Side-chain swaps in a minibinder designed against ribosomal RNA large subunit methyltransferase H

The starting design was a 92-residue minibinder that laid two helices against ribosomal RNA large subunit methyltransferase H from Zetaproteobacteria. All structures and binding effects described here were predicted by computation, and none was measured in a laboratory.

Target sequence: MKLRLLVVGRGSRELAEFESRFDQRLRPFADFQVVELPEGRAKQPVQRKQEEAKQILTHAGKGFILFDERGALLESVKWAAHLERQAGNAQLDFVIGGADGVADEVRREAAACWSLSKLTLPHQLVRAIVLEQIYRAFTIIQGHPYHRV

Starting design: GLFKVNINVDSSKEEILKQVEKQMIELFKLMFKRADAGMTPEEYEALSKMLDTLIEIYSKVQSGESKESIQKDIDKLKELAEKLKELVKRNQ

Backbone model:
Amino acid sequence: MKLRLLVVGRGSRELAEFESRFDQRLRPFADFQVVELPEGRAKQPVQRKQEEAKQILTHAGKGFILFDERGALLESVKWAAHLERQAGNAQLDFVIGGADGVADEVRREAAACWSLSKLTLPHQLVRAIVLEQIYRAFTIIQGHPYHRV
Amino acid sequence: GLFKVNINVDSSKEEILKQVEKQMIELFKLMFKRADAGMTPEEYEALSKMLDTLIEIYSKVQSGESKESIQKDIDKLKELAEKLKELVKRNQ
């Protein structure tokens, strides 16, 4: 199974080493890759999100999962079960939008939308949190003790 | 120790949010160090609970929850940090 995380924008310098090493921790579970997409350049937020939506929809495979604040609140066990049901797929893409969120068409095209919190998190941390949640889901799938309750 | 909790509920909302952001970054860096050193399932359980607690604190501060409710989560974070310290000592 190939997993990709498509992210609008660039990673944090403060977290770059964590993110780089995280790919190595995921290798036993999946072929994992982060794909950075360019931020929109328009001055108006609506146009910026439209530019980013074109990039997302061009690069994301069918059945992609969106991390967005309007999605269902992520629970580690449910999230792990969702990933396990996808294990027969050749590729699974996850998408994180830019700082302004995503255009509605991205939400409409997503196969599922998940949220890390009911409230807005700092965008620079969202990428690192999603990476940790993906790893945590695979540890749950492998039967690690902390997920059994 | 391994992780020193540095969140003061008497600070302004904006300052508390910055403190929590900084603590999340410190926690990710600690996760990296523990992963390199051979992180056990028990260590990872504690670290992941610490991350969840920081996210909850951030959410509570944003939503304007009471200082008492936020302080309870800060105290939980301190307990988890002490548990992690003991786990790291035992599993070396």

On the binder's first helix, F28 sat among the target's hydrophobic L15, F18, A128 and I129, while E21, M24 and I25 gathered around target L125. On the second, Y44 hydrogen-bonded to target E132, and I55, Y58 and Q62 met the target loop containing T120, L121 and P122. Binder D36 and D52 formed salt bridges with target R21 and R136, respectively. Each mutant was made from, and compared with, the best design up to that point, called the parent sequence. All swaps were in the binder.

In F28K+Y44V+Y58L, three aromatic residues were replaced: F28 in the hydrophobic patch, Y44 beside target E132, Y135, R136 and Y146, and Y58 against target L121 and P122. The mutant was predicted to bind far worse and could not be placed reliably on the target. Losing three rings while bringing a charge to a nonpolar surface was probably costly, although the effects could not be separated.

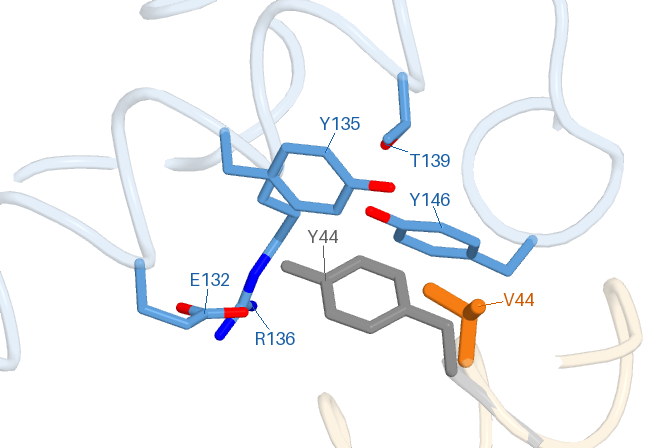
Y44V, with the mutant overlaid on the earlier pose, showing the old side chain in gray, the new one in orange, and target E132, Y135, R136, T139 and Y146 in blue. Dashes in these pictures mark polar contacts in a single prediction; a bond that most other predictions lack is treated as absent in the text.

F28V changed only the residue lying against target L15, F18, A128 and I129. It scored far below the parent sequence, and no dependable binding arrangement emerged. Valine is hydrophobic but short, which suggests that this site needed enough bulk to span the patch.

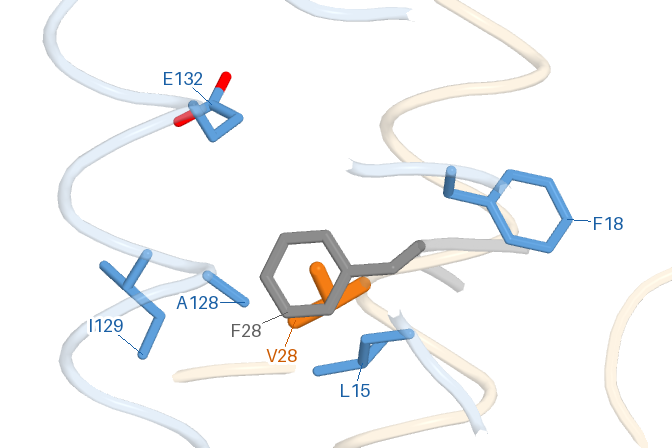
F28V among target L15, F18, A128, I129 and E132.

I55S replaced a second-helix isoleucine that rested on target L121 and I129. The calculation strongly disfavored it, and the binder's position became uncertain. A small, polar serine would be expected to cover those two nonpolar side chains poorly.

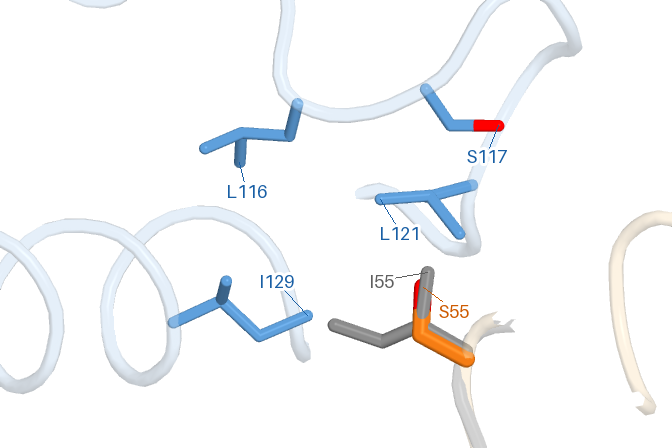
I55S, overlaid on the earlier pose, near target L116, S117, L121 and I129.

F32Y added a hydroxyl to a first-helix ring that touched target E17 and R21. Predicted affinity was much higher, and this mutant became the parent sequence. The tyrosine kept both neighbors and also reached target F18. Elsewhere, binder M31 gained contacts with target F18 and F22, and binder S48 with target R136. No hydrogen bond from the hydroxyl appeared, so the benefit may have come from closer packing across the interface.

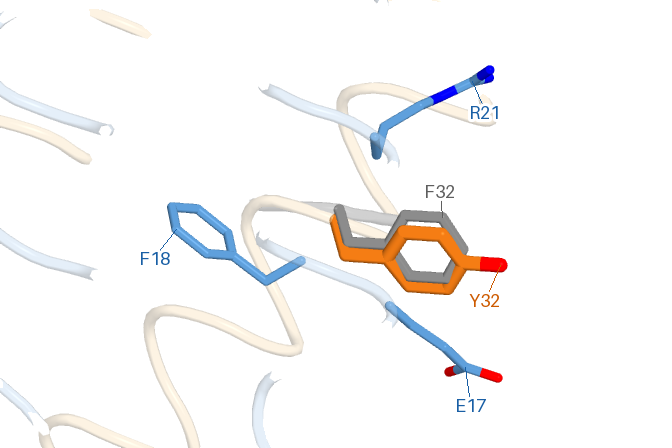
F32Y beside target E17, F18 and R21.

Y44M exchanged the second-helix tyrosine that lay against target Y135 and R136 and hydrogen-bonded to the side chain and backbone of target E132. The mutant was predicted to bind much worse. Methionine retained only the Y135 contact, and a new hydrogen bond from binder S48 to target E132 did not compensate. A flexible chain was probably a poor substitute for the broad face of a ring.

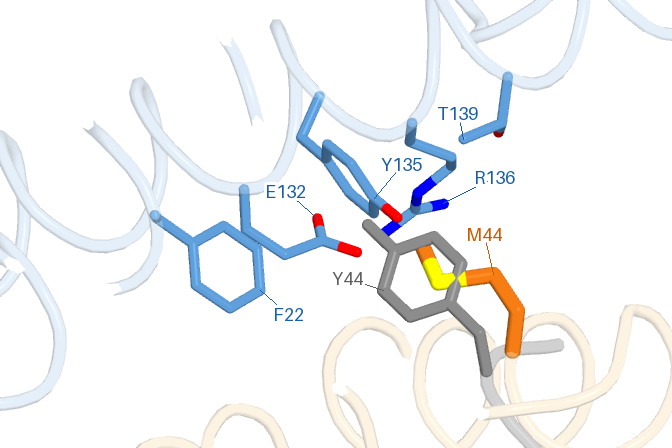
Y44M with target F22, E132, Y135, R136 and T139.

F28L put leucine in place of the ring that spanned target L15, F18, A128 and I129. This swap scored below the parent sequence. Leucine still touched L15 and F18 but fell short of A128 and I129, and binder M31 lost target F18. Although binder I25, K29 and Y32 picked up contacts, the result suggested that reaching both sides of the patch mattered more.

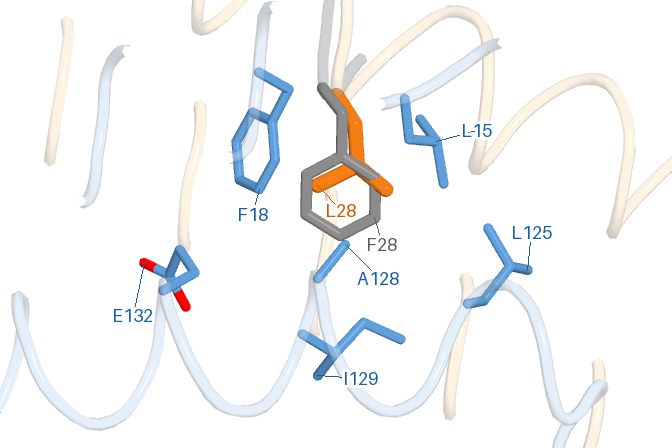
F28L among target L15, F18, L125, A128, I129 and E132.

D36Q neutralized the first-helix aspartate paired with target R21. Predicted affinity was essentially unchanged, and the swap was not carried forward. Glutamine only grazed R21, while other contacts shifted in both directions: binder E21 gained a hydrogen bond to target Q124, for example, and binder A35 lost target R25. The salt bridge either contributed little or was offset by these adjustments.

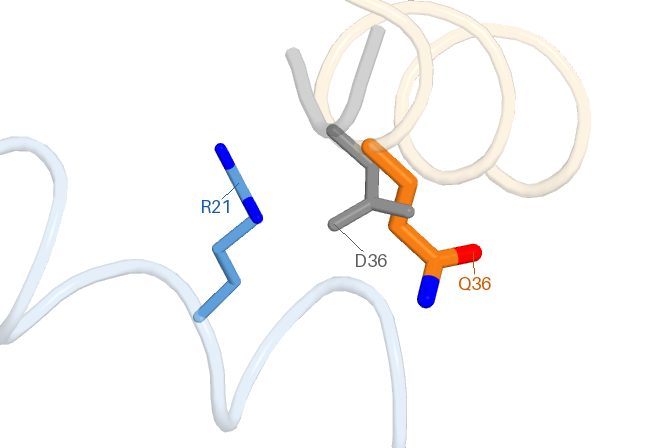
D36Q next to target R21.

Y32E+A35I+S48K altered the tyrosine touching target E17, F18 and R21, the alanine against target R25, and the second-helix serine against target R136. The combination was heavily disfavored by the calculation. The new glutamate nevertheless formed salt bridges with target R21 and R25, and the isoleucine and lysine kept the old partners. Placing lysine beside the positive R136 may have been costly, but no single swap could be blamed.

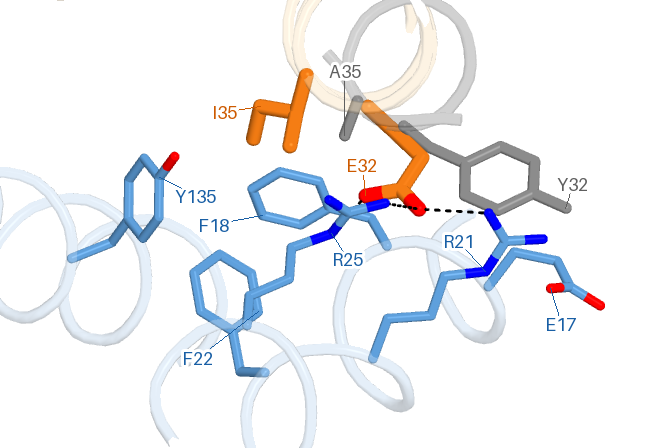
Y32E+A35I with target E17, F18, R21, F22, R25 and Y135.

E21K+M39I+I55E changed a glutamate resting on target P122 and L125, a loop methionine at the edge of target F22 and R25, and the isoleucine against target I129. Predicted affinity was far lower, and the complex had no well-defined arrangement. A charge at position 55 was a plausible cause, given the earlier result with polar serine, though the other swaps may have contributed.

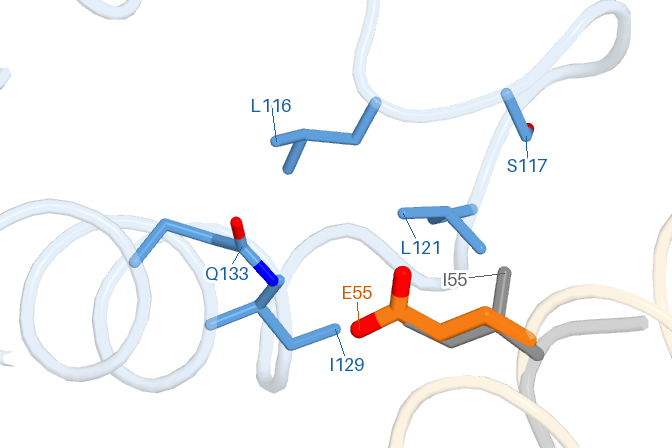
I55E near target L116, S117, L121, I129 and Q133.

Q62F replaced a second-helix glutamine that touched target L119 and hydrogen-bonded to the backbone of target T120. The mutant was predicted to bind worse. Phenylalanine preserved the L119 contact but could not make the hydrogen bond, which probably left a polar backbone group without its partner.

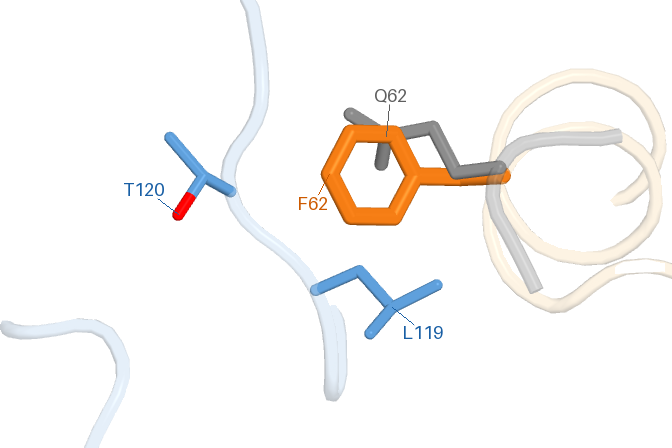
Q62F beside target L119 and T120.

In E21K+M39W+D52Q, the swaps fell on the glutamate against target P122 and L125, the loop methionine near target F22 and R25, and the aspartate paired with target R136. The mutant scored far below the parent sequence and yielded no trustworthy placement. Charge reversal, added loop bulk and loss of the salt bridge were all possible causes. E21K was shared with an earlier triple mutant but was not isolated in either.

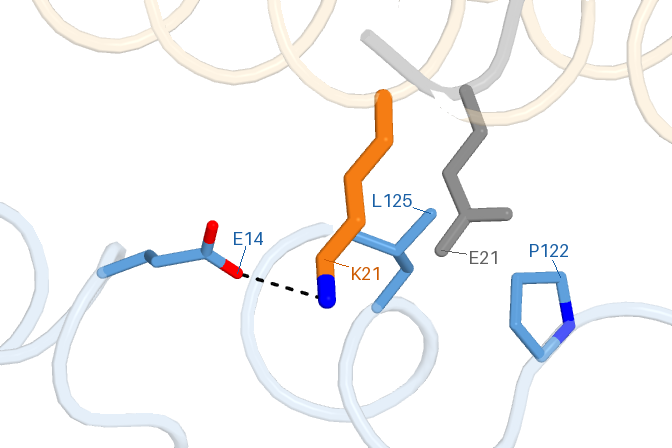
E21K with target E14, P122 and L125.

M31F introduced a ring where a first-helix methionine lay between target F18, F22 and E132. The calculation disfavored it. Phenylalanine touched the same residues, while binder S48 lost target R136 and binder P41 and Y44 gained target Y146. These contacts did not clearly explain the decline.

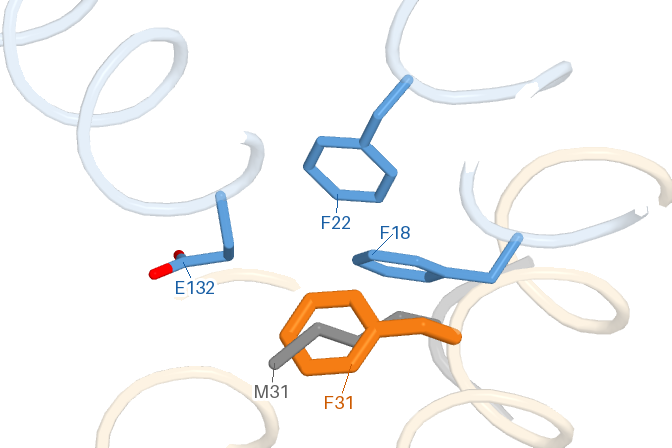
M31F between target F18, F22 and E132.

M31I placed a branched side chain at the same site between target F18, F22 and E132. Predicted affinity was much lower than for the parent sequence. Isoleucine only brushed F18 and lost the other two partners. Together with the phenylalanine result, this suggested that methionine's length and flexibility suited the space.

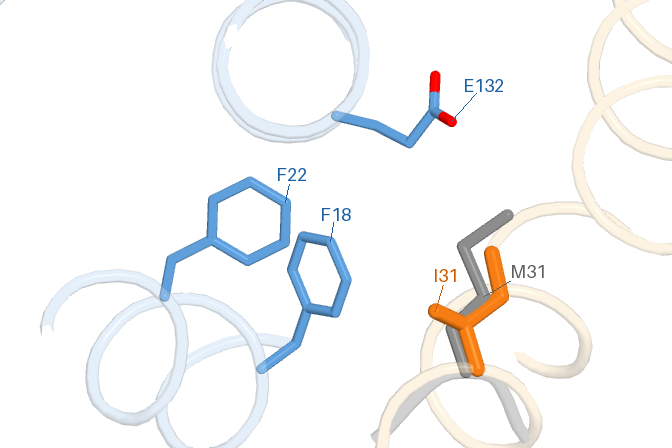
M31I with target F18, F22 and E132.

S59M lengthened a second-helix serine that made only marginal contact with target S117 and L119. It scored below the parent sequence. Methionine did reach S117, but a nonpolar side chain may have been a poor match for the polar groups along this part of the loop.

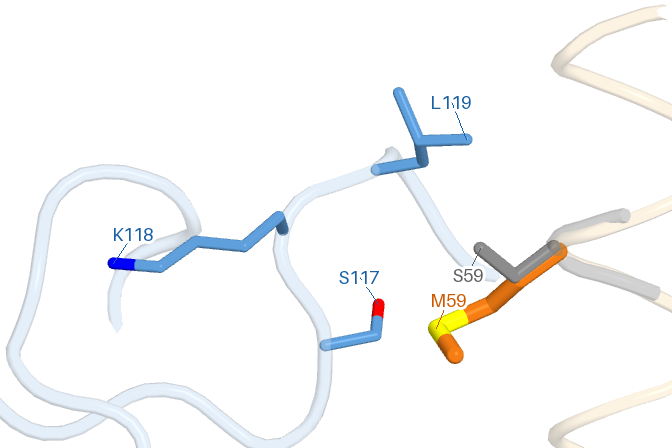
S59M beside target S117, K118 and L119.

Y32I+S48W+L51R replaced the tyrosine on target E17, F18 and R21, the serine on target R136, and the leucine on target E132. The mutant was predicted to bind far worse. Isoleucine kept the tyrosine's neighbors, tryptophan spread over target E132, Q133 and R136, and arginine made a salt bridge to E132 and a hydrogen bond to Q133. However, binder D52 lost its salt bridge to R136, and binder M31 lost target F18 and F22. The larger side chains may have gained their contacts by displacing more useful ones.

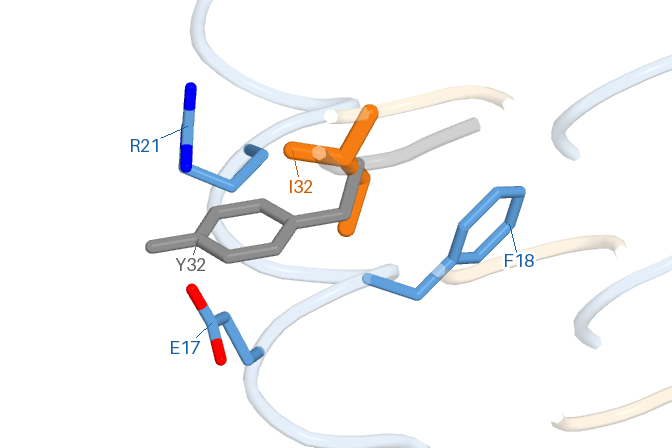
Y32I beside target E17, F18 and R21.

S59D placed an acid at the serine bordering target S117 and L119. The swap was favored by the calculation and joined F32Y in the parent sequence. Aspartate hydrogen-bonded to target S117 and to the backbone of target K118, and it also rested against that lysine. Unlike methionine, a short carboxylate could accept hydrogen bonds from the loop, which probably explained the gain.

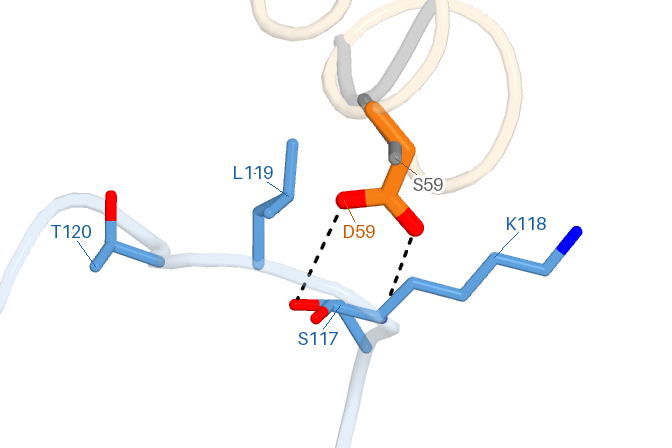
S59D with target S117, K118, L119 and T120.

Y32V+Y44F+S63M changed the tyrosine on target E17, F18 and R21, the tyrosine that bonded to target E132 and lay on Y135 and R136, and a second-helix serine just within reach of target L119. The mutant scored above the parent sequence and replaced it. Valine kept E17 and F18 but lost R21, phenylalanine lay against E132, Y135 and R136, and methionine settled on L119. Binder S48 now supplied a hydrogen bond to target E132, while binder D36 came close to the like-charged target E17. Neither the ring at 32 nor the hydroxyl at 44 appeared essential in this setting, but the gain could not be assigned to any one swap.

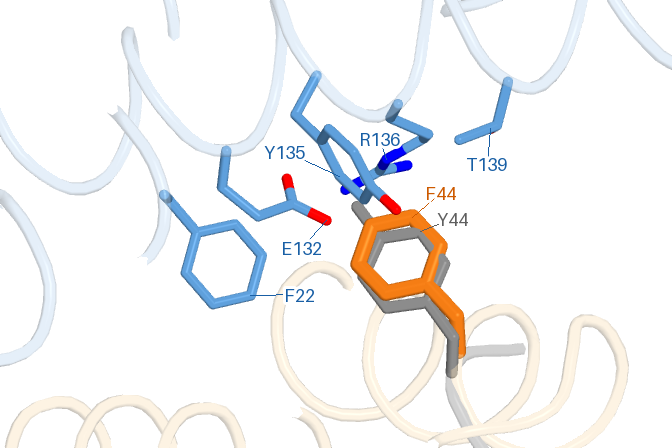
Y44F with target F22, E132, Y135, R136 and T139.

The best design overall therefore carried F32V+Y44F+S59D+S63M relative to the start. It was predicted to bind far better than the starting design, and its interface was modelled with confidence.

Final design: GLFKVNINVDSSKEEILKQVEKQMIELFKLMVKRADAGMTPEEFEALSKMLDTLIEIYDKVQMGESKESIQKDIDKLKELAEKLKELVKRNQ

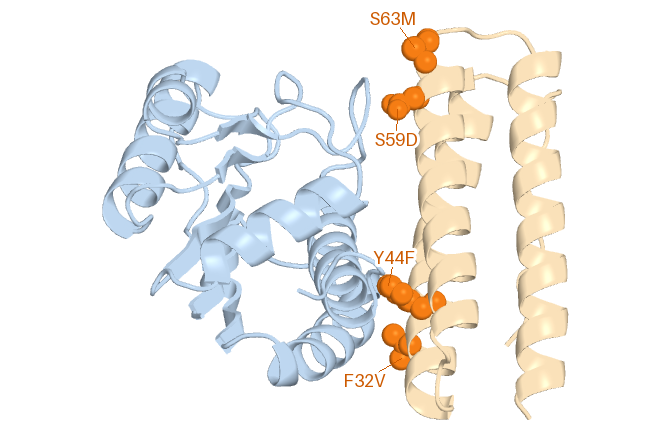
The whole final complex, with the target in pale blue, the binder in pale orange, and the side chains that differ from the start as orange spheres.

The predictions favored a binder with a closely fitted hydrophobic center: phenylalanine at 28 spanning target L15, F18, A128 and I129, flexible methionine at 31 against target F18 and F22, and nonpolar isoleucine at 55 near target L121 and I129. They also favored an aromatic ring at binder position 44, against target Y135 and R136. Along the target loop from S117 to T120, they preferred side chains able to hydrogen-bond to its backbone, namely aspartate at 59 and glutamine at 62. Tyrosine was strongly favored over phenylalanine at 32, whereas valine there and methionine at 63 were supported only in combination. Binder D52 kept its salt bridge to target R136 in the final design but was never changed alone, while the salt bridge from binder D36 appeared dispensable.

The calculation disfavored smaller residues at 28, branched or aromatic ones at 31, loss of the ring at 44, polar residues at 55, and the hydrophobic replacements tried at 59 and 62. Both combinations with a large residue at 48 also scored far lower despite forming new salt bridges, so added contacts alone were a poor guide to predicted affinity.